Interface chemistry of a minibinder designed against yeast NAT5

The target was NAT5, an N-alpha-acetyltransferase from Saccharomyces cerevisiae. The site spanned helices, strands and loops, combining patches of nonpolar side chains with polar and charged residues.

Target sequence: MGRDICTLDNVYANNLGMLTKLAHVTVPNLYQDAFFSALFAEDSLVAKNKKPSSKKDVHFTQMAYYSEIPVGGLVAKLVPKKQNELSLKGIQIEFLGVLPNYRHKSIGSKLLKFAEDKCSECHQHNVFVYLPAVDDLTKQWFIAHGFEQVGETVNNFIKGVNGDEQDAILLKKHIS

The starting design was a 63-residue minibinder with two helices joined by a long loop: MTISELFDKMQKKLLELGEKYGVPTSSYYFMFSDKPDNEQFRKFDKEFEEFVEKKIKEYEEEQ

Modelled complex:
């Protein structure tokens, strides 16, 4: 009974290793382990009264569990101002992955909603993501969720852990 | 087996099946309303789902 309920929770030190493992299963070869180990500072943004004084990025994270098995995860970054001509201001989805066995349970949509809610909480108006240009399935999923492509394909934008480079597209969703 | 070892086995199998069926393994796996109408993807997806289901059951039985 309770085991069929999807639960969401923040990422802490004790489940960060599982987020890392989940990413290796859902989006292999794109994320170095150091990317995940740097996320532990999520608490400082959530506390709204704290003004960041360091140059450290601010991240929002979420883990989805089904019957105590981690089945999905999200890493998003606050980008409060444009970092280059190819980026946007807002909430950048850096990782969103769900085990295929759980794709019929709307876990990806719940994780996306978390990122959209953070966008509103941070007074931002765009949620955006870079995808490999060849990844039509993921592109169509985001388009079905209200995203649109911005600009043209960006050559050799994505670097995998093996040094492989892939062209990227930028998708965004406007948040009122 | 630990939950970490379970996920290591899943990753290894995913890469193996991706190579076998020519499916890009750098793709996100989301809940799609429509499955791709591609025979190689369907085989990849089915075999991976069966492997994951089997391994999760093994993990739960060992607890």
């Amino acid at each position: 009974m309770g085991r069929d309920i999807c639960t969401l929770d923040n990422v802490y030190a004790n489940n960060l290793g599982m987020l890392t493992k989940l990413a290796h299963v859902t989006v292999p070869n794109l994320y170095q382990d150091a990317f995940f180990s740097a996320l532990f500072a999520e608490d400082s943004l959530v506390a709204k009264n704290k003004k960041p004084s360091s140059k450290k990025d601010v991240h929002f994270t979420q883990m989805a569990y089904y019957s105590e098995i981690p089945v999905g995860g999200l890493v998003a970054k606050l980008v409060p101002k444009k970092q280059n001509e190819l980026s946007l201001k807002g909430i950048q989805i850096e990782f969103l992955g769900v085990l295929p066995n759980y794709r019929h349970k709307s876990i990806g949509s719940k994780l996306l909603k978390f990122a959209e809610d953070k966008c509103s909480e941070c007074h931002q108006h765009n949620v955006f993501v870079y995808l490999p240009a060849v990844d039509d399935l993921t592109k169509q999923w985001f388009i079905a969720h209200g995203f649109e492509q911005v600009g043209e394909t960006v050559n050799n934008f994505i670097k995998g852990v093996n040094g492989d480079e892939q062209d990227a597209i930028l998708l965004k969703k406007h948040i009122s | 087996m630990t939950i970490s070892e379970l996920f290591d086995k899943m990753q290894k199998k995913l890469l193996e099946l991706g190579e076998k069926y020519g499916v890009p393994t750098s793709s996100y796996y989301f809940m799609f309303s429509d499955k791709p109408d591609n025979e190689q993807f369907r085989k990849f997806d089915k075999e991976f789902e069966e492997f994951v289901e089997k391994k999760i059951k093994e993990y739960e039985e060992e607890q």

All structures and outcomes were computed from modelled complexes, and none was measured. In each round a script edited the best design so far, the incumbent, and the variant was compared with it.

Round 1 made T25F and S26V in the binder's loop. Thr25 had grazed target Pro28 and Asn29, and Ser26 had grazed target Pro28 and Gln166. The calculation was indifferent, and the incumbent stayed. In a shifted pose, Phe25 rested on Pro28, Val26 rested on Asn29, and both formed backbone hydrogen bonds with Asn29. Binder Pro36 left target Leu137, which may have offset these gains.

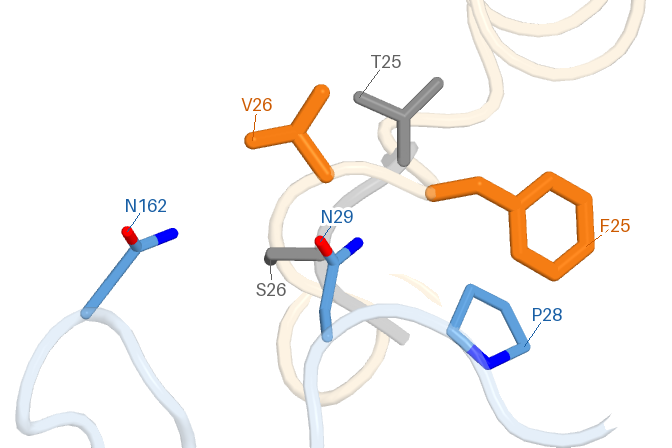
T25F and S26V near target Pro28, Asn29 and Asn162, with the old binder laid onto the new pose, old side chains in gray, new ones in orange and target residues in blue. These views use one predicted model apiece and draw its polar contacts as dashes; the text goes by what most predictions agree on, which may be fewer bonds.

Round 2 paired Y28M with Y29D. Binder Tyr28 had lightly touched target Asp135 and Thr138, and binder Tyr29 had brushed target Thr26 and Gly97. Neither design was favored, so the edits were dropped. Met28 lay against target Val27, Leu30 and Leu131, while Asp29 made backbone hydrogen bonds with Asp135 and Thr138. Its negative charge also came close to that of Asp135, and repulsion may have cancelled the added packing.

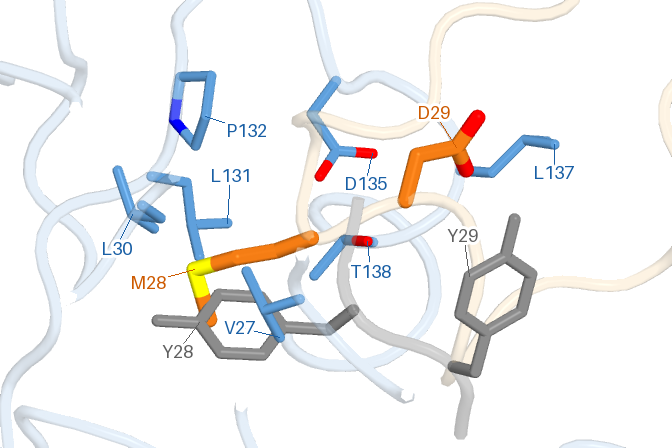
Y28M and Y29D with target Val27, Leu30, Leu131, Asp135 and Thr138.

In round 3, F7Y accompanied T25F. Phe7, on the binder's first helix, had nestled among target Met18, Lys21, Leu22, Val25, Pro70 and Leu99, whereas Thr25 only skimmed target Pro28 and Asn29. The variant came out level with the incumbent and was set aside. The pose moved, and Tyr7 kept most of the packing, losing Val25 but hydrogen bonding to the Pro70 backbone. Phe25 again met Pro28. The pocket apparently accommodated a hydroxyl, though without evident benefit.

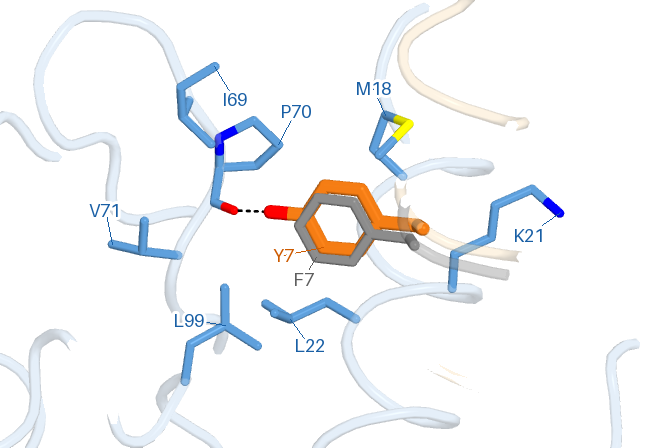
F7Y among target Met18, Lys21, Leu22, Pro70 and Leu99.

Round 4 introduced F48L on the binder's second helix, where Phe48 had lain against target Pro100. The calculation strongly disfavored the edit, and it was discarded. The variant could not be placed reliably on the target, so its contacts were unknown. Aromatic faces stack well on proline rings, and the smaller, branched leucine plausibly failed to replace that anchor.

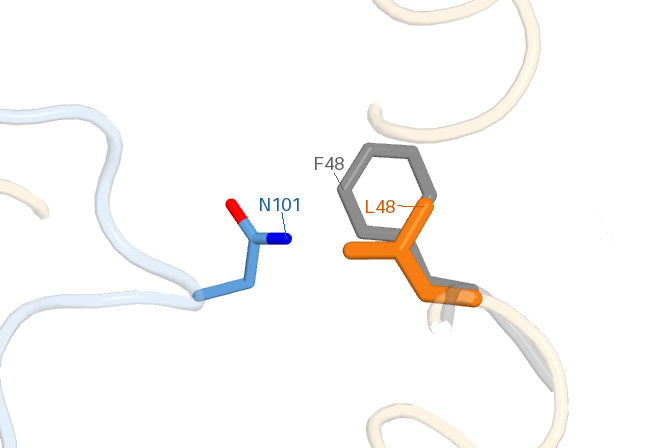
F48L and target Asn101, with the old binder laid onto the new pose.

Round 5 tested M31T in the binder's loop, where Met31 had made only glancing contact with target Arg103 and Trp141. This edit was favored, and the variant became the incumbent. Thr31 settled against target Gly97 and Val98. Nearby, binder Ser26 and Tyr28 gained backbone hydrogen bonds to target Gln166 and Asp135, respectively. A short, beta-branched residue may have seated the loop better than a long, flexible one.

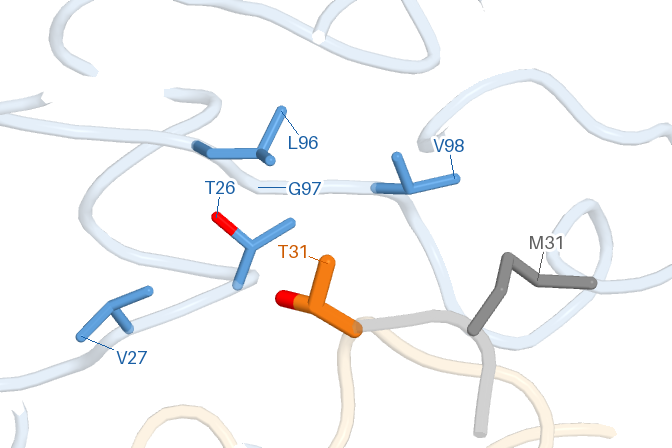
M31T near target Leu96, Gly97 and Val98, with the old binder laid onto the new pose.

Round 6 combined T25S and D34G. Binder Thr25 now had a hydrogen bond to target Asn29, and binder Asp34 just reached target Leu137. The calculation showed no preference, and neither edit was kept. Ser25 bonded to target Asn162 instead, and Gly34 stayed at the margin. The loop gained contacts with target Asp164 and Pro28 while the first helix lost some with target Lys21, His24 and Val25, which suggested an even trade.

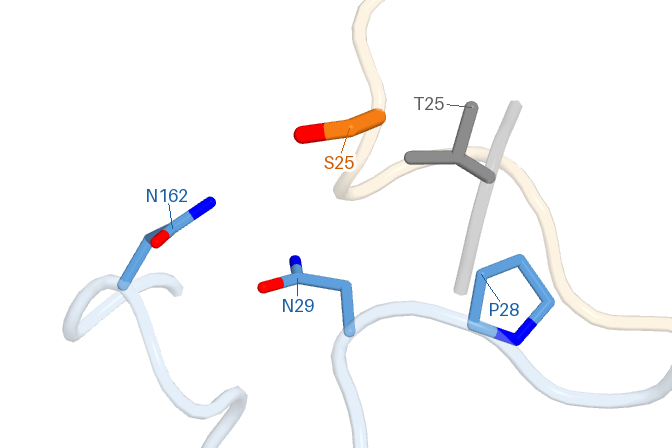
T25S beside target Pro28, Asn29 and Asn162.

Round 7 applied D8Y to the binder's first helix, where Asp8 had formed a salt bridge with target Lys21. The edit was disfavored, leaving the incumbent in place. Tyr8 found no lasting partner, and binder Ser4 also lost its hydrogen bond to Lys21. A neutral ring could not supply the complementary charge, and new packing elsewhere apparently did not compensate.

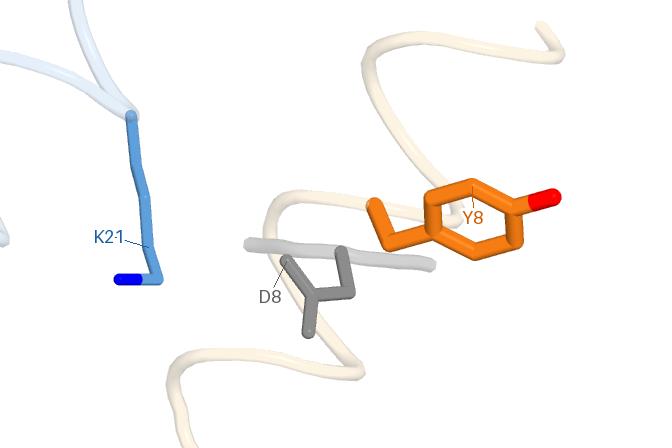
D8Y and target Lys21.

Round 8 brought F32L together with E49I. In the binder's loop, Phe32 had contacted target Leu96, Thr138 and Trp141; on its second helix, Glu49 had leaned on target Asn101 and shared a backbone hydrogen bond with it. The calculation favored the pair, and both were carried forward. Leu32 fitted against target Leu96, Trp141 and Phe142, with a backbone hydrogen bond to Trp141. Ile49 retained the Asn101 contacts and added target Pro100, although binder Thr31 lost its packing. Better nonpolar fit was a likely reason, but neither edit could be credited alone.

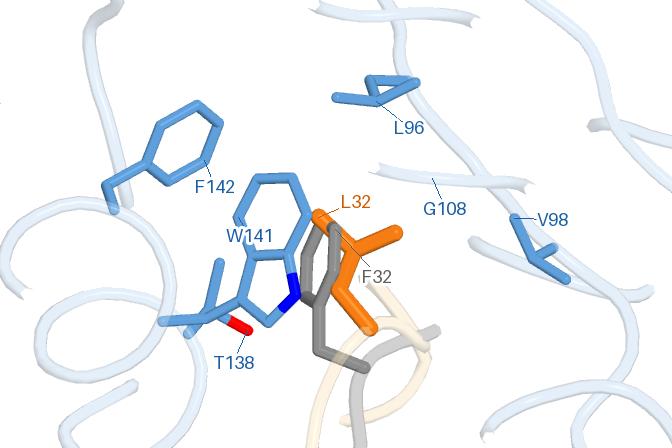
F32L among target Leu96, Val98, Thr138, Trp141 and Phe142.

Round 9 tried D34G by itself, in an incumbent whose Asp34 was hydrogen bonded to target His104. It was slightly favored and was adopted. Gly34 only brushed target Arg103 and Leu137, and binder Ser33 lost its interactions with both, so the contacts did not explain the gain. Glycine may have eased the loop backbone, but any such benefit seemed to depend on context, since none had appeared alongside T25S in round 6.

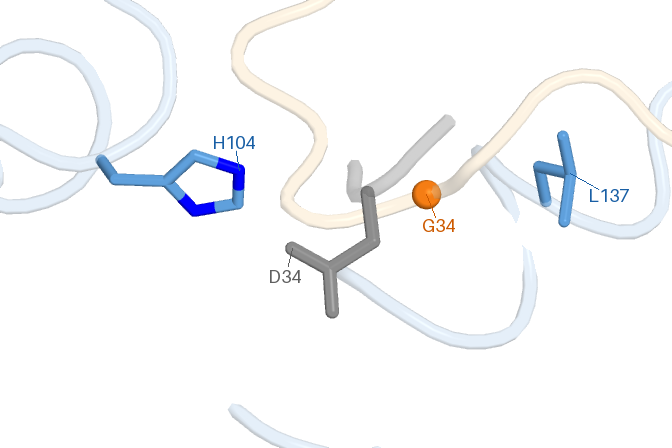
D34G near target His104 and Leu137.

Round 10 made I49H, replacing the binder isoleucine that lay against target Pro100 and Asn101. The result was a tie, and isoleucine remained. With the pose shifted, His49 added a hydrogen bond to Asn101 but gave up Pro100. A polar interaction had perhaps replaced a nonpolar one of similar worth.

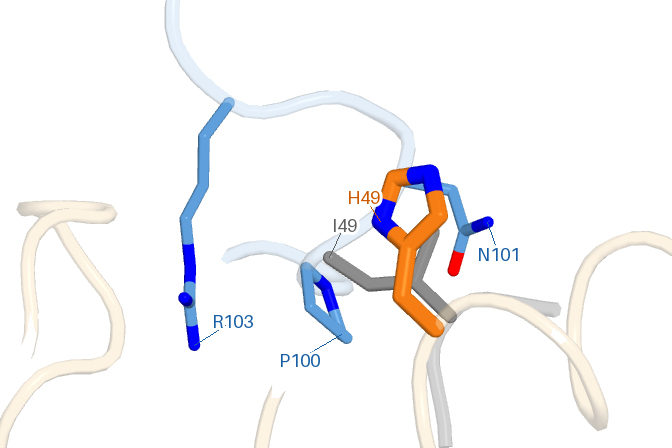
I49H with target Pro100, Asn101 and Arg103.

In round 11, V52I enlarged a residue of the binder's second helix that had touched target Asn101. The calculation neither favored nor disfavored it, and valine was retained. Ile52 reached target Pro100 as well, but binder Tyr29 lost its packing on target Thr26 and Pro100, and binder Ile49 lost its backbone hydrogen bond. These changes may have balanced out.

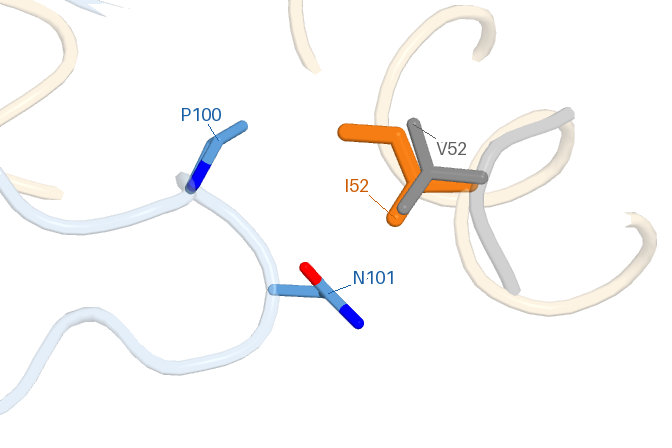
V52I beside target Pro100 and Asn101.

Round 12 examined F30T in the binder's loop, where Phe30 had sat among target Val27, Leu96, Leu131, Thr138 and Phe142. The calculation rated the two designs alike, and the incumbent stood. Thr30 kept only Thr138, while binder Thr25 and Ser26 gained hydrogen bonds to the target. The loop may have compensated by rearranging; in any case, an extensively packed ring appeared dispensable in the model.

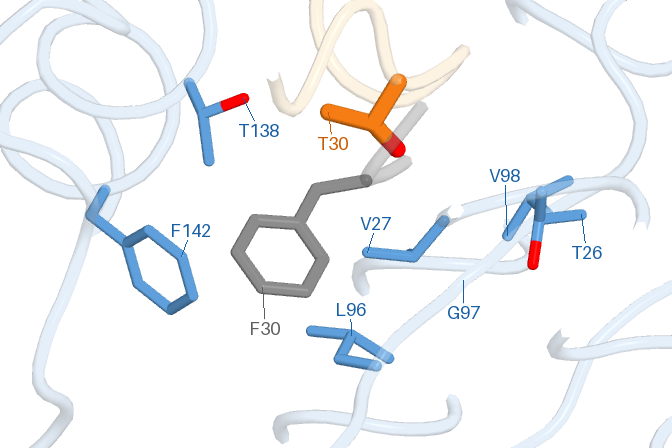
F30T among target Val27, Leu96, Thr138 and Phe142.

Round 13 introduced T25Y, removing the binder threonine that hydrogen bonded to target Asn29. No preference emerged, and the edit was not kept. The pose shifted, and Tyr25 lay across target Pro28 and Asn29, while binder Tyr29 and Ile49 lost packing. Together with the earlier phenylalanine and serine variants, this suggested a permissive position.

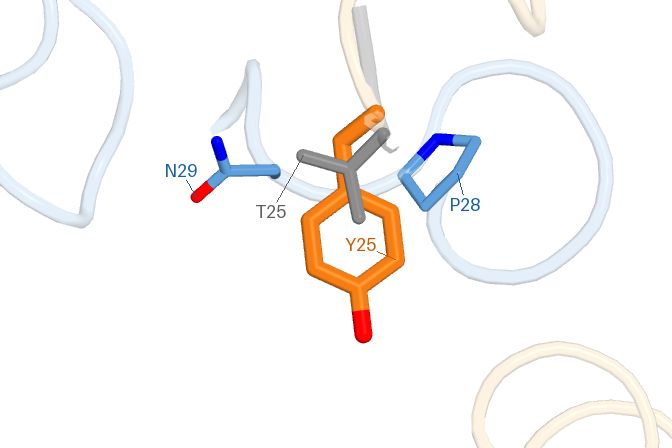
T25Y beside target Pro28 and Asn29.

Round 14 joined S27M to V52L. Binder Ser27 had made faint contact with target Pro28, and binder Val52 had rested on target Asn101. The pair was slightly favored by the calculation and entered the incumbent. Met27 had no consistent partner, whereas Leu52 covered target Pro100 and Asn101, and binder Glu53 also reached Asn101. Fuller coverage of that target loop may have helped, but isoleucine had reached the same residues without benefit, and the two edits were not tested separately.

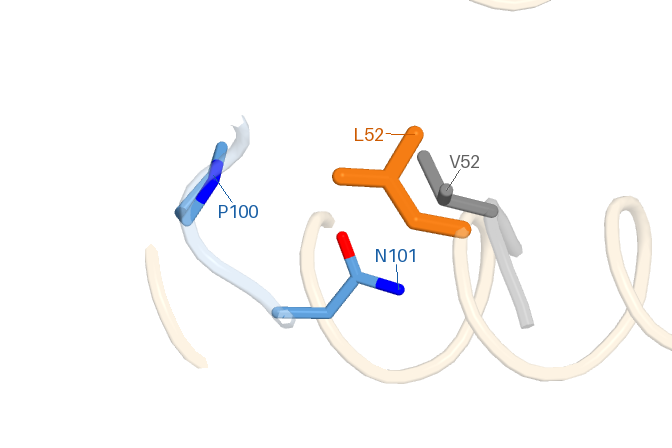
V52L beside target Pro100 and Asn101.

This variant was the best design overall, carrying S27M, M31T, F32L, D34G, E49I and V52L. The calculation favored it over the start by a large margin, and its interface was predicted with moderate confidence.

Final sequence: MTISELFDKMQKKLLELGEKYGVPTSMYYFTLSGKPDNEQFRKFDKEFIEFLEKKIKEYEEEQ

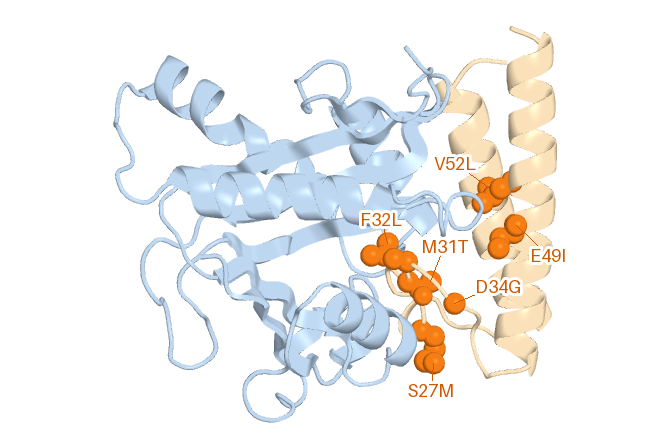
The whole final complex, with the target in pale blue, the binder in pale orange and side chains that differ from the start as orange spheres.

Taken together, the predictions favored a binder that engaged NAT5 with both helices and the loop between them. On the first helix, nonpolar Ile3, Phe7, Met10 and Leu14 covered the patch around target Met18, Val25, Pro70 and Leu99, although only Phe7 was varied. An acidic side chain at binder position 8, facing target Lys21, was preferred to tyrosine. On the second helix, predicted binding depended most clearly on the aromatic Phe48 against target Pro100. Aliphatic residues at binder positions 49 and 52 lay over target Pro100 and Asn101 in the favored designs, and binder Asp45, never edited, paired with target Arg103.

In the binder's loop, the predictions favored threonine at 31, leucine at 32 when accompanied by Ile49, and, slightly, glycine at 34. Edits at binder positions 25, 26 and 28 to 30 rearranged contacts without improving predicted binding, so added contacts alone were a poor guide. The changes the predictions argued against were exchanging the ring at binder position 48 for a smaller aliphatic side chain and giving up the negative charge opposite target Lys21.